The target is a restriction system protein containing an Mrr-like N-terminal domain, possibly represented here by a single domain: MKKMYFPSNGMLEEAVIKSLELLGGTATTKQINQKVIEVLELPDEVVQLEDESGLGTKLNYRLRWARTNLKSKGKIKNVSKGTWCLS

The starting binder is a 123-residue nanobody (VHH): EVQLVESGGGLVQPGGSLRLSCAASGFTFTSNEKIGWVRRAPGKGEELVARLDLSNGATYYADSVKGRFTISADISKNTAYLQMNSLRVEDTAVYYCARSRKTPSGTLTSAIWGQGTLVTVSS

A model of the two together, with the target as the first chain:
Amino acid sequence: MKKMYFPSNGMLEEAVIKSLELLGGTATTKQINQKVIEVLELPDEVVQLEDESGLGTKLNYRLRWARTNLKSKGKIKNVSKGTWCLS
Amino acid sequence: EVQLVESGGGLVQPGGSLRLSCAASGFTFTSNEKIGWVRRAPGKGEELVARLDLSNGATYYADSVKGRFTISADISKNTAYLQMNSLRVEDTAVYYCARSRKTPSGTLTSAIWGQGTLVTVSS
Repeated sequence: MKKMYFPSNGMLEEAVIKSLELLGGTATTKQINQKVIEVLELPDEVVQLEDESGLGTKLNYRLRWARTNLKSKGKIKNVSKGTWCLS
Repeated sequence: EVQLVESGGGLVQPGGSLRLSCAASGFTFTSNEKIGWVRRAPGKGEELVARLDLSNGATYYADSVKGRFTISADISKNTAYLQMNSLRVEDTAVYYCARSRKTPSGTLTSAIWGQGTLVTVSS
């Protein structure tokens, strides 16, 4: 069985940007998270990992903070609750 | 719309107390859920501060807050709380409430996060 690796924070941030680009520049959180799975070709085994915090899947936990970081860097912004666009 | 809304943040002096609230709307807290508080200080990464497992009452606290903070929930009010006592300058952060649950079949659902409430501890 091959050792499974989880994407780095940098890979997740790049995947969020790429996902928004592929989605036309604006998308909901659900759409972004699903597109990230596709862009990074994540296997179900990775997608379903529970986070060590106990607060949902590791992927969704890390993507939540990836979006916060990208927002603080001015790369994305909220256009409304749960909807994001490229800056 | 399903959401969590934090409140109770503000400016407080060292040694003071605050009580944060996290009200759920569009869904109700059930025994399959874990509720947590995560904080993010300026220039730092996120830290799990406290978590409450509604199925059995189990709690977790970060060592940095153990003995000073208490997580609780009032299911009838659909609200979770973080009581913060003996506050220190190092507790200054945006505090986020989060909820995770499993479906009856055991599948993890996406966690729900609040937008955060700022706590500033300063003289």

The site combines a helical face of the target, bearing N60, Y61, R64, W65 and N69, with the loop from E50 to T57. The nanobody's framework covers the helix: V38, R40, E46, Y96 and W113 gather around target W65, while R40 hydrogen-bonds to target N69 and the G114 backbone to target R64. Off to the side, binder Q3 bonds to target K81.

The complementarity-determining regions (CDRs) mostly meet the loop. K34 in CDR1 forms a salt bridge with target E50, and R51 in CDR2 bonds to the backbone of target S53. In CDR3, S100 and L108 lie against the loop, and S110 bonds to target N60.

All structures and binding effects here are computed, and none of the binders has been made or assayed. Numbering is sequential along each chain and follows no antibody scheme. Each round is built on and compared with the parent sequence, the best design so far.

Round 1 makes A98L/S110L in CDR3, which in silico should sharply lower affinity. In the parent sequence, A98 grazes target L55 and S110 hydrogen-bonds to target N60. The variant yields no reliable bound structure. Leucine cannot replace the serine's hydrogen bond and adds bulk at both positions, so either edit could be responsible. Neither is kept.

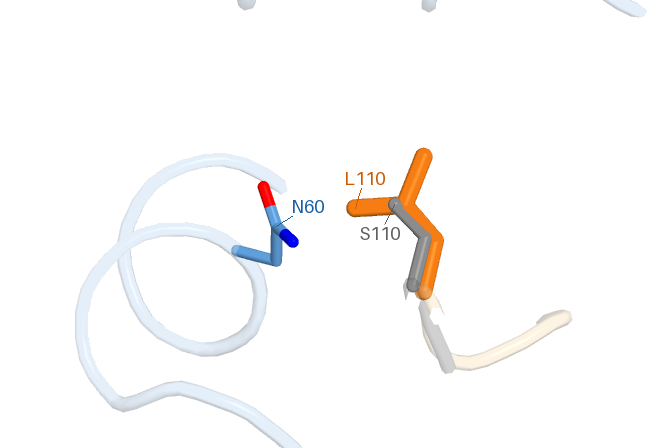
S110L beside target N60, with the old side chain in gray, the new one in orange and target residues in blue. Throughout, dashed lines are the polar contacts of just the one model drawn; the text counts only contacts that most of the models share.

For T107N/T109S in round 2, the predicted binding verdict is neutral. CDR3 position 107 brushes target Q48 as either threonine or asparagine. T109 has no stable partner, and serine there only skims target G56. These small polar exchanges seem too peripheral to matter, and the parent sequence stands.

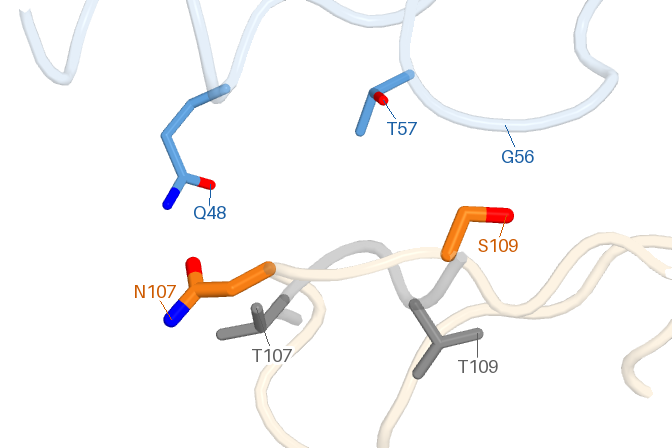
T109S and T107N near target Q48, G56 and T57.

Round 3 brings L108M/A111H, with a predicted loss of affinity. Before the edits, CDR3 residue L108 rests against target E50 and T57, and A111 lightly touches target L55 and G56. Afterward the binder cannot be placed with confidence. A histidine ring may crowd the loop where a methyl group fits, though the methionine's effect cannot be separated out. Both edits are dropped.

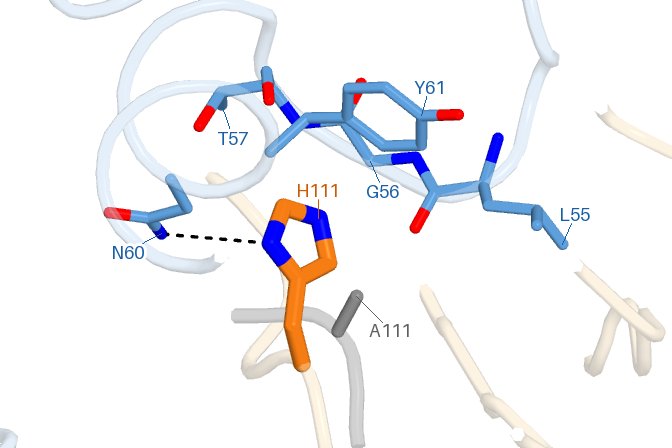
A111H with target L55, G56, T57, N60 and Y61.

In round 4, calculations indicate that S100M/S110Q disfavors complex formation. Binder S100 bonds to the backbone of target G54 and contacts L55, while S110 bonds to target N60. No dependable pose emerges for the variant. The longer side chains may overshoot partners that the serines reach at close range, and the pair is set aside.

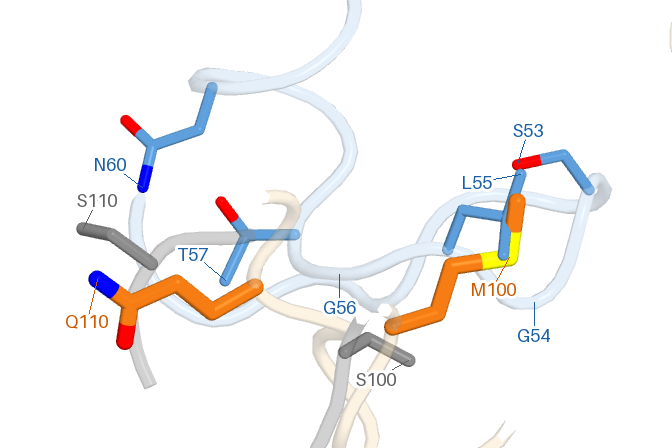
S100M/S110Q laid onto the parent's pose, with target S53, G54, L55, G56, T57 and N60.

Round 5 introduces I35L/S100N, which in silico should leave affinity about the same. CDR1 position 35 remains at the fringe of target L55. N100 still lies against L55 but lacks the serine's bond to target G54. Elsewhere, binder Q3 loses its bond to target K81, and binder R51 its contact with L55. These interactions appear dispensable, but the edits bring no advantage and are not retained.

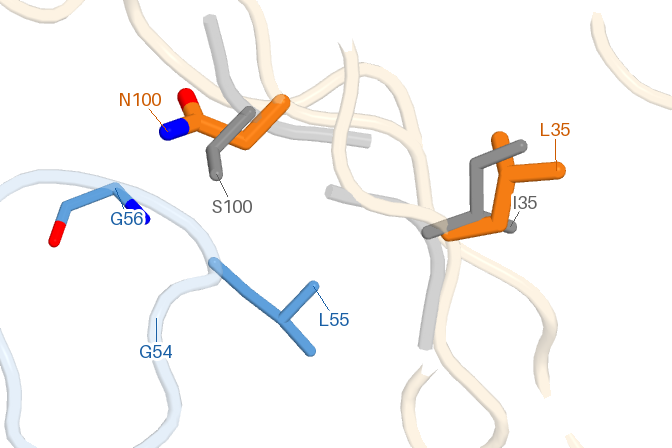
S100N and I35L beside target G54, L55 and G56.

Looking at L108S in round 6, the computed verdict is neutral. The leucine's packing against target E50 and T57 gives way to a hydrogen bond from serine to E50. The polar contact plausibly offsets the lost surface, and the parent sequence is unchanged.

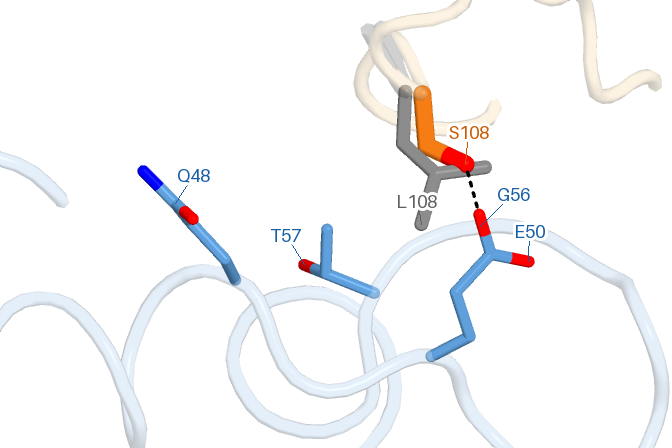
L108S with target Q48, E50, G56 and T57.

Round 7 makes I35L/R51K, and the predicted outcome is weaker binding. Binder I35 scarcely reaches target L55, whereas R51 bonds to the backbone of target S53 and stretches along S53, G54 and L55. The variant has no trustworthy pose. Since I35L is tolerated in round 5, suspicion falls on the lysine, which keeps the charge but lacks arginine's flat, hydrogen-bonding guanidinium group. R51K is not tested alone, however, and both edits are discarded.

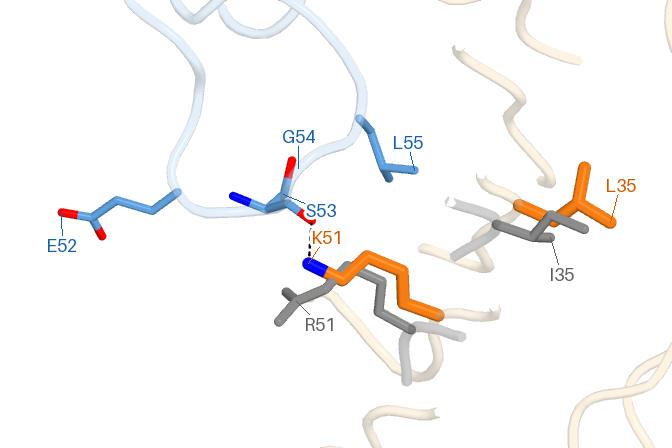
R51K and I35L near target E52, S53, G54 and L55.

In round 8, calculations indicate that L108Y is neutral toward complex formation. Tyrosine preserves the contacts with target E50 and T57, extends to G56 and hydrogen-bonds to E50. The contacts do not explain why this fuller engagement brings no benefit. Leucine stays in the parent sequence.

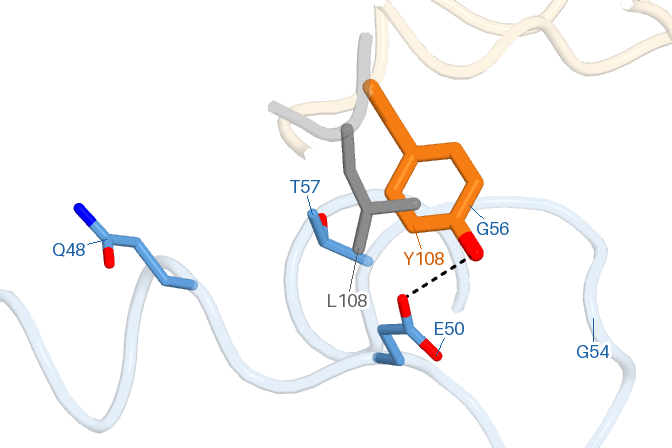
L108Y with target Q48, E50, G54, G56 and T57.

Round 9 tries K34L/L108D, which in silico should not appreciably alter affinity. Binder position 34 trades its salt bridge with target E50 for packing against G54, and D108 loses the leucine's hold on target E50 and T57. Binder A98 settles against target L55, while R51 withdraws from target G54 and L55 and Q3 loses its bond to target K81. The new packing may compensate, and the salt bridge seems inessential. Neither edit is carried forward.

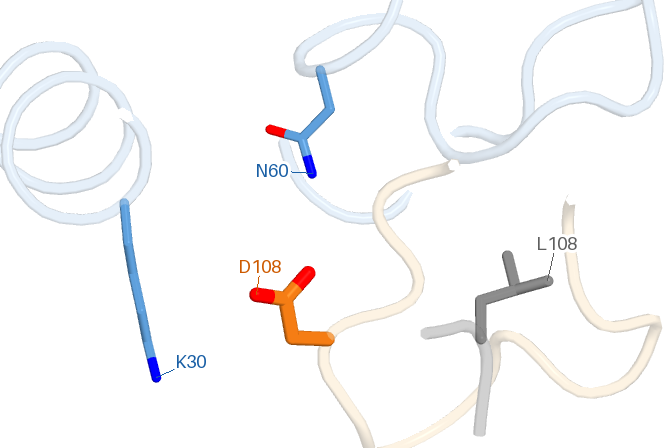
L108D, with the old binder laid onto the new pose and target K30 and N60 drawn.

For S100V in round 10, the predicted binding verdict is favorable. Valine gives up the bond to the backbone of target G54 and remains against L55. Binder Y96 also loses contact with target R64, and L108 with target T57. A compact hydrophobic side chain probably suits the neighboring leucine better than polar serine or asparagine does. S100V enters the parent sequence.

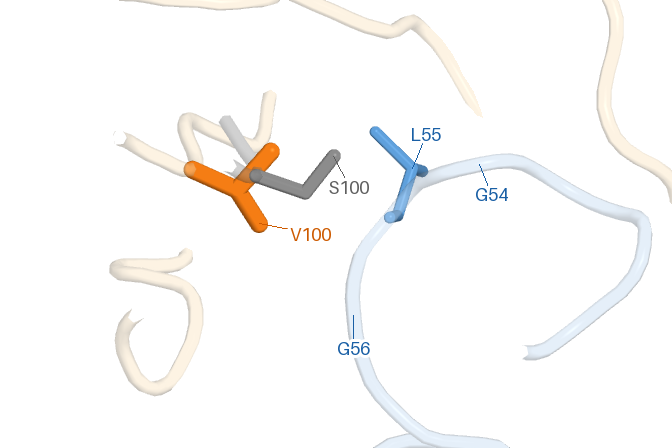
S100V beside target G54, L55 and G56.

Round 11 makes T107R, with essentially no change in predicted affinity. Neither threonine nor arginine holds a lasting contact with the target in this setting. The bond from binder S110 to target N60, evidently not steady in the current parent, reappears, but the edit is not adopted.

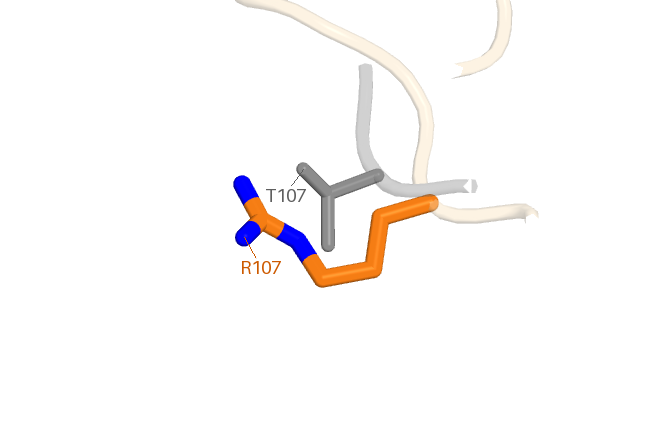
T107R, with no target residue close enough to be drawn.

In round 12, calculations indicate that V100M strongly disfavors complex formation. Valine sits against target L55, whereas the methionine variant finds no convincing bound arrangement. Both residues are hydrophobic, so this single edit points to a limit on size or shape: the space beside the loop may be too shallow for a long chain. Valine is retained.

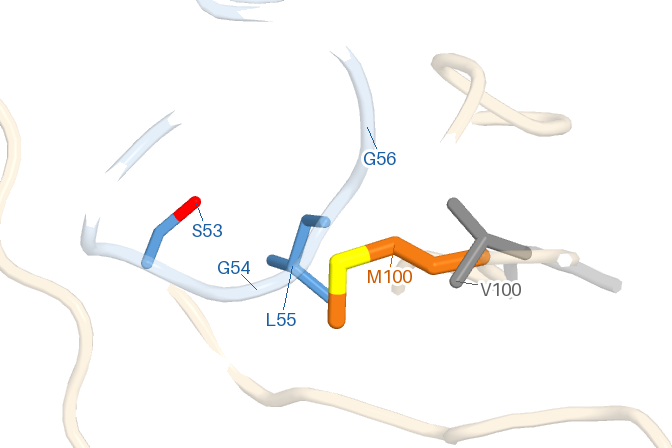
V100M laid onto the parent's pose, with target S53, G54, L55 and G56.

Round 13 introduces K34R/T107R, which in silico should raise affinity. In the current parent, K34 no longer pairs with target E50 and only grazes G54, whereas R34 hydrogen-bonds to the G54 backbone. Position 107 goes from having no stable partner to brushing target Q48. Binder Y96 regains target R64, and R51 loses its packing against target S53. Because T107R alone is neutral on the same parent, K34R appears to make the difference, by itself or together with R107. Its guanidinium group suits the exposed backbone of a glycine. Both edits join the parent sequence.

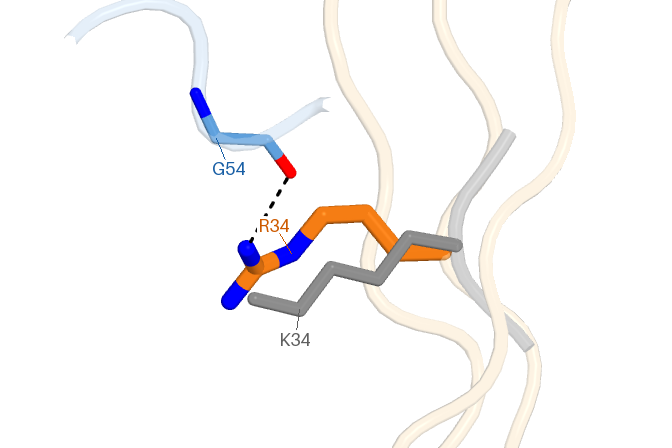
K34R beside target G54.

Looking at V100W/A111F in round 14, the modelled binding verdict is strongly unfavorable. Binder V100 lies against target L55 and A111 just reaches it, but with both aromatic rings present the complex cannot be modelled reliably. Crowding against the loop is a likely cause, although the share of each edit is unknown. Neither is kept.

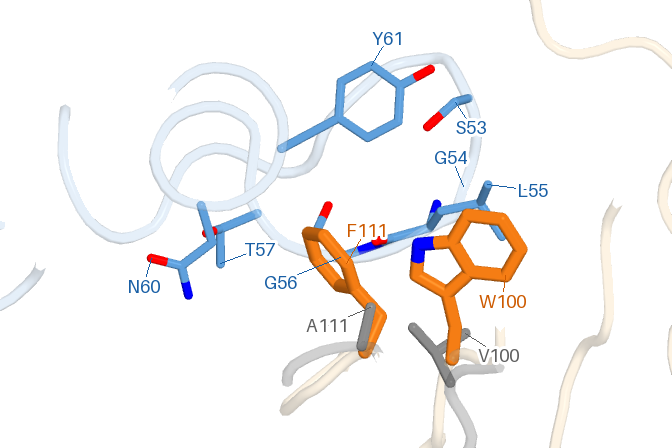
V100W/A111F laid onto the parent's pose, with target S53 through T57, N60 and Y61.

Round 15 brings E33D/L108Y, with a predicted gain of affinity. CDR1 position 33 makes no persistent target contact before or after, and Y108 gives up the contact that leucine has with target G56 in this parent. The new interactions come from binder R107, which now bonds to the backbone of target Q48 and forms a salt bridge with E50. The edits may act indirectly by repositioning CDR3, which would fit the neutral result for L108Y in round 8, where R107 is absent. Neither can be credited alone, and both are carried forward.

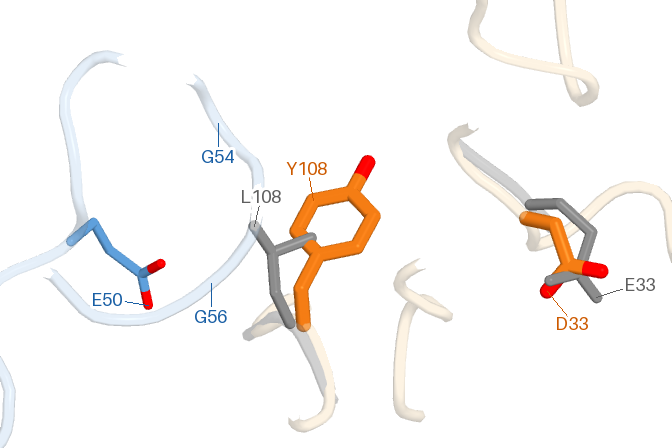
L108Y and E33D with target E50, G54 and G56.

In round 16, calculations indicate that R34I strongly disfavors complex formation. Binder R34 bonds to the backbone of target G54 and by now also leans on L55, while isoleucine only skims them. Binder R51 gains contact with G54, but R107 loses its links to target Q48 and E50, and S110 its bond to target N60. Leucine at position 34 is tolerated in round 9, so the cost probably reflects a polar network that R34 supports in this later parent. Arginine stays.

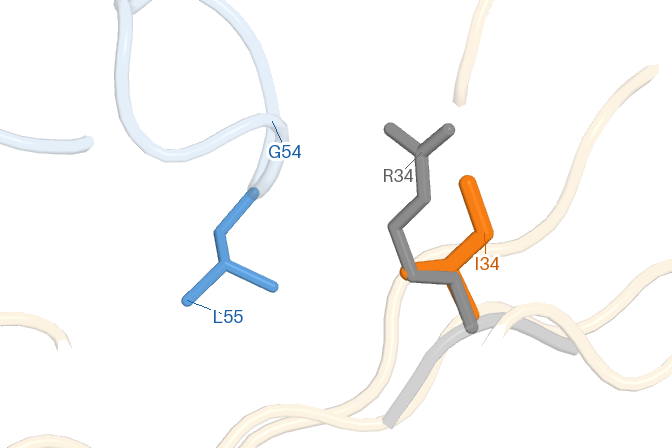
R34I beside target G54 and L55.

Round 17 makes R107Y/A111V, and the predicted outcome is a loss of affinity. Tyrosine finds no stable partner, forfeiting the arginine's bond to target Q48 and salt bridge with E50. V111 lightly touches target G56 as well as the L55 that alanine grazes, and binder S110 loses its bond to target N60. Removing the positive charge opposite E50 is a plausible cause, though the valine may contribute. The parent sequence stands.

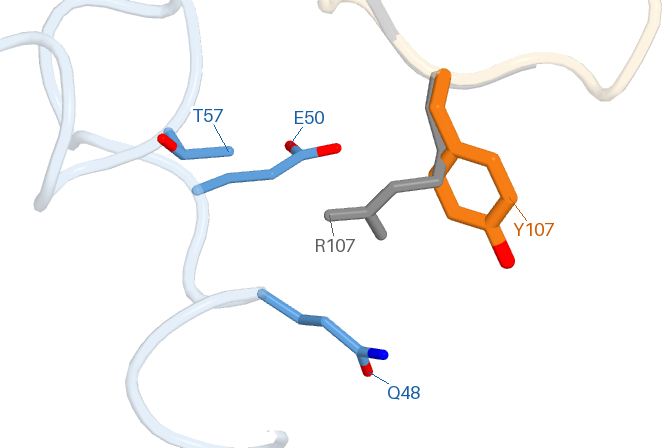
R107Y with target Q48, E50 and T57.

The best design overall is that of round 15, which carries E33D/K34R/S100V/T107R/L108Y. It is predicted to bind far better than the starting nanobody, and its interface is modelled with confidence.

Its sequence is: EVQLVESGGGLVQPGGSLRLSCAASGFTFTSNDRIGWVRRAPGKGEELVARLDLSNGATYYADSVKGRFTISADISKNTAYLQMNSLRVEDTAVYYCARVRKTPSGRYTSAIWGQGTLVTVSS

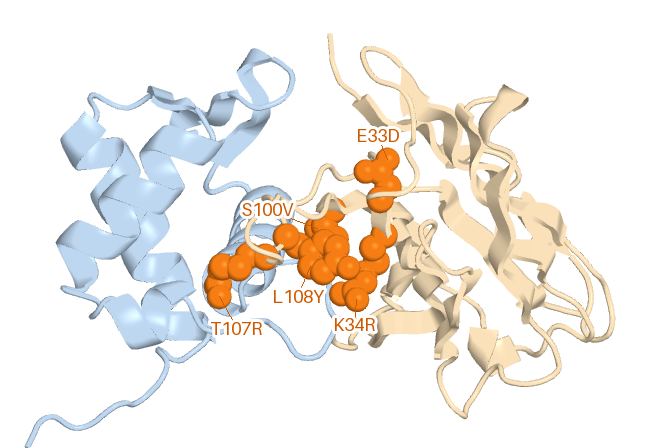
The whole final complex, with the target in pale blue, the binder in pale orange and the side chains that differ from the start as orange spheres.

Against this target, the predictions favor a binder that covers the helix with its framework and meets the loop with compact side chains and arginines. Binder V38, R40, E46, Y96 and W113 surround target W65, with W113 also spanning target Y61 and R64. Binder L48 meets target S53, and E1 and Q3 lie against target K81. These framework positions are never varied, so their importance rests on the modelled structure alone.

At the loop, the clearest preferences are a small, branched hydrophobic residue at binder position 100, against target L55, and arginine at 34, bonded to the backbone of target G54. Arginine at 107 is favored when its surroundings let it reach target Q48 and E50, as they do with binder D33 and Y108. Paired edits suggest, less firmly, keeping binder R51 for the backbone of target S53, S110 for target N60, and a small alanine at 111. Binder position 108 accepts varied chemistry. The predictions argue against long or bulky side chains at 100, probably against added bulk at 110 and 111, and against replacing the arginines with uncharged residues once their polar contacts have formed.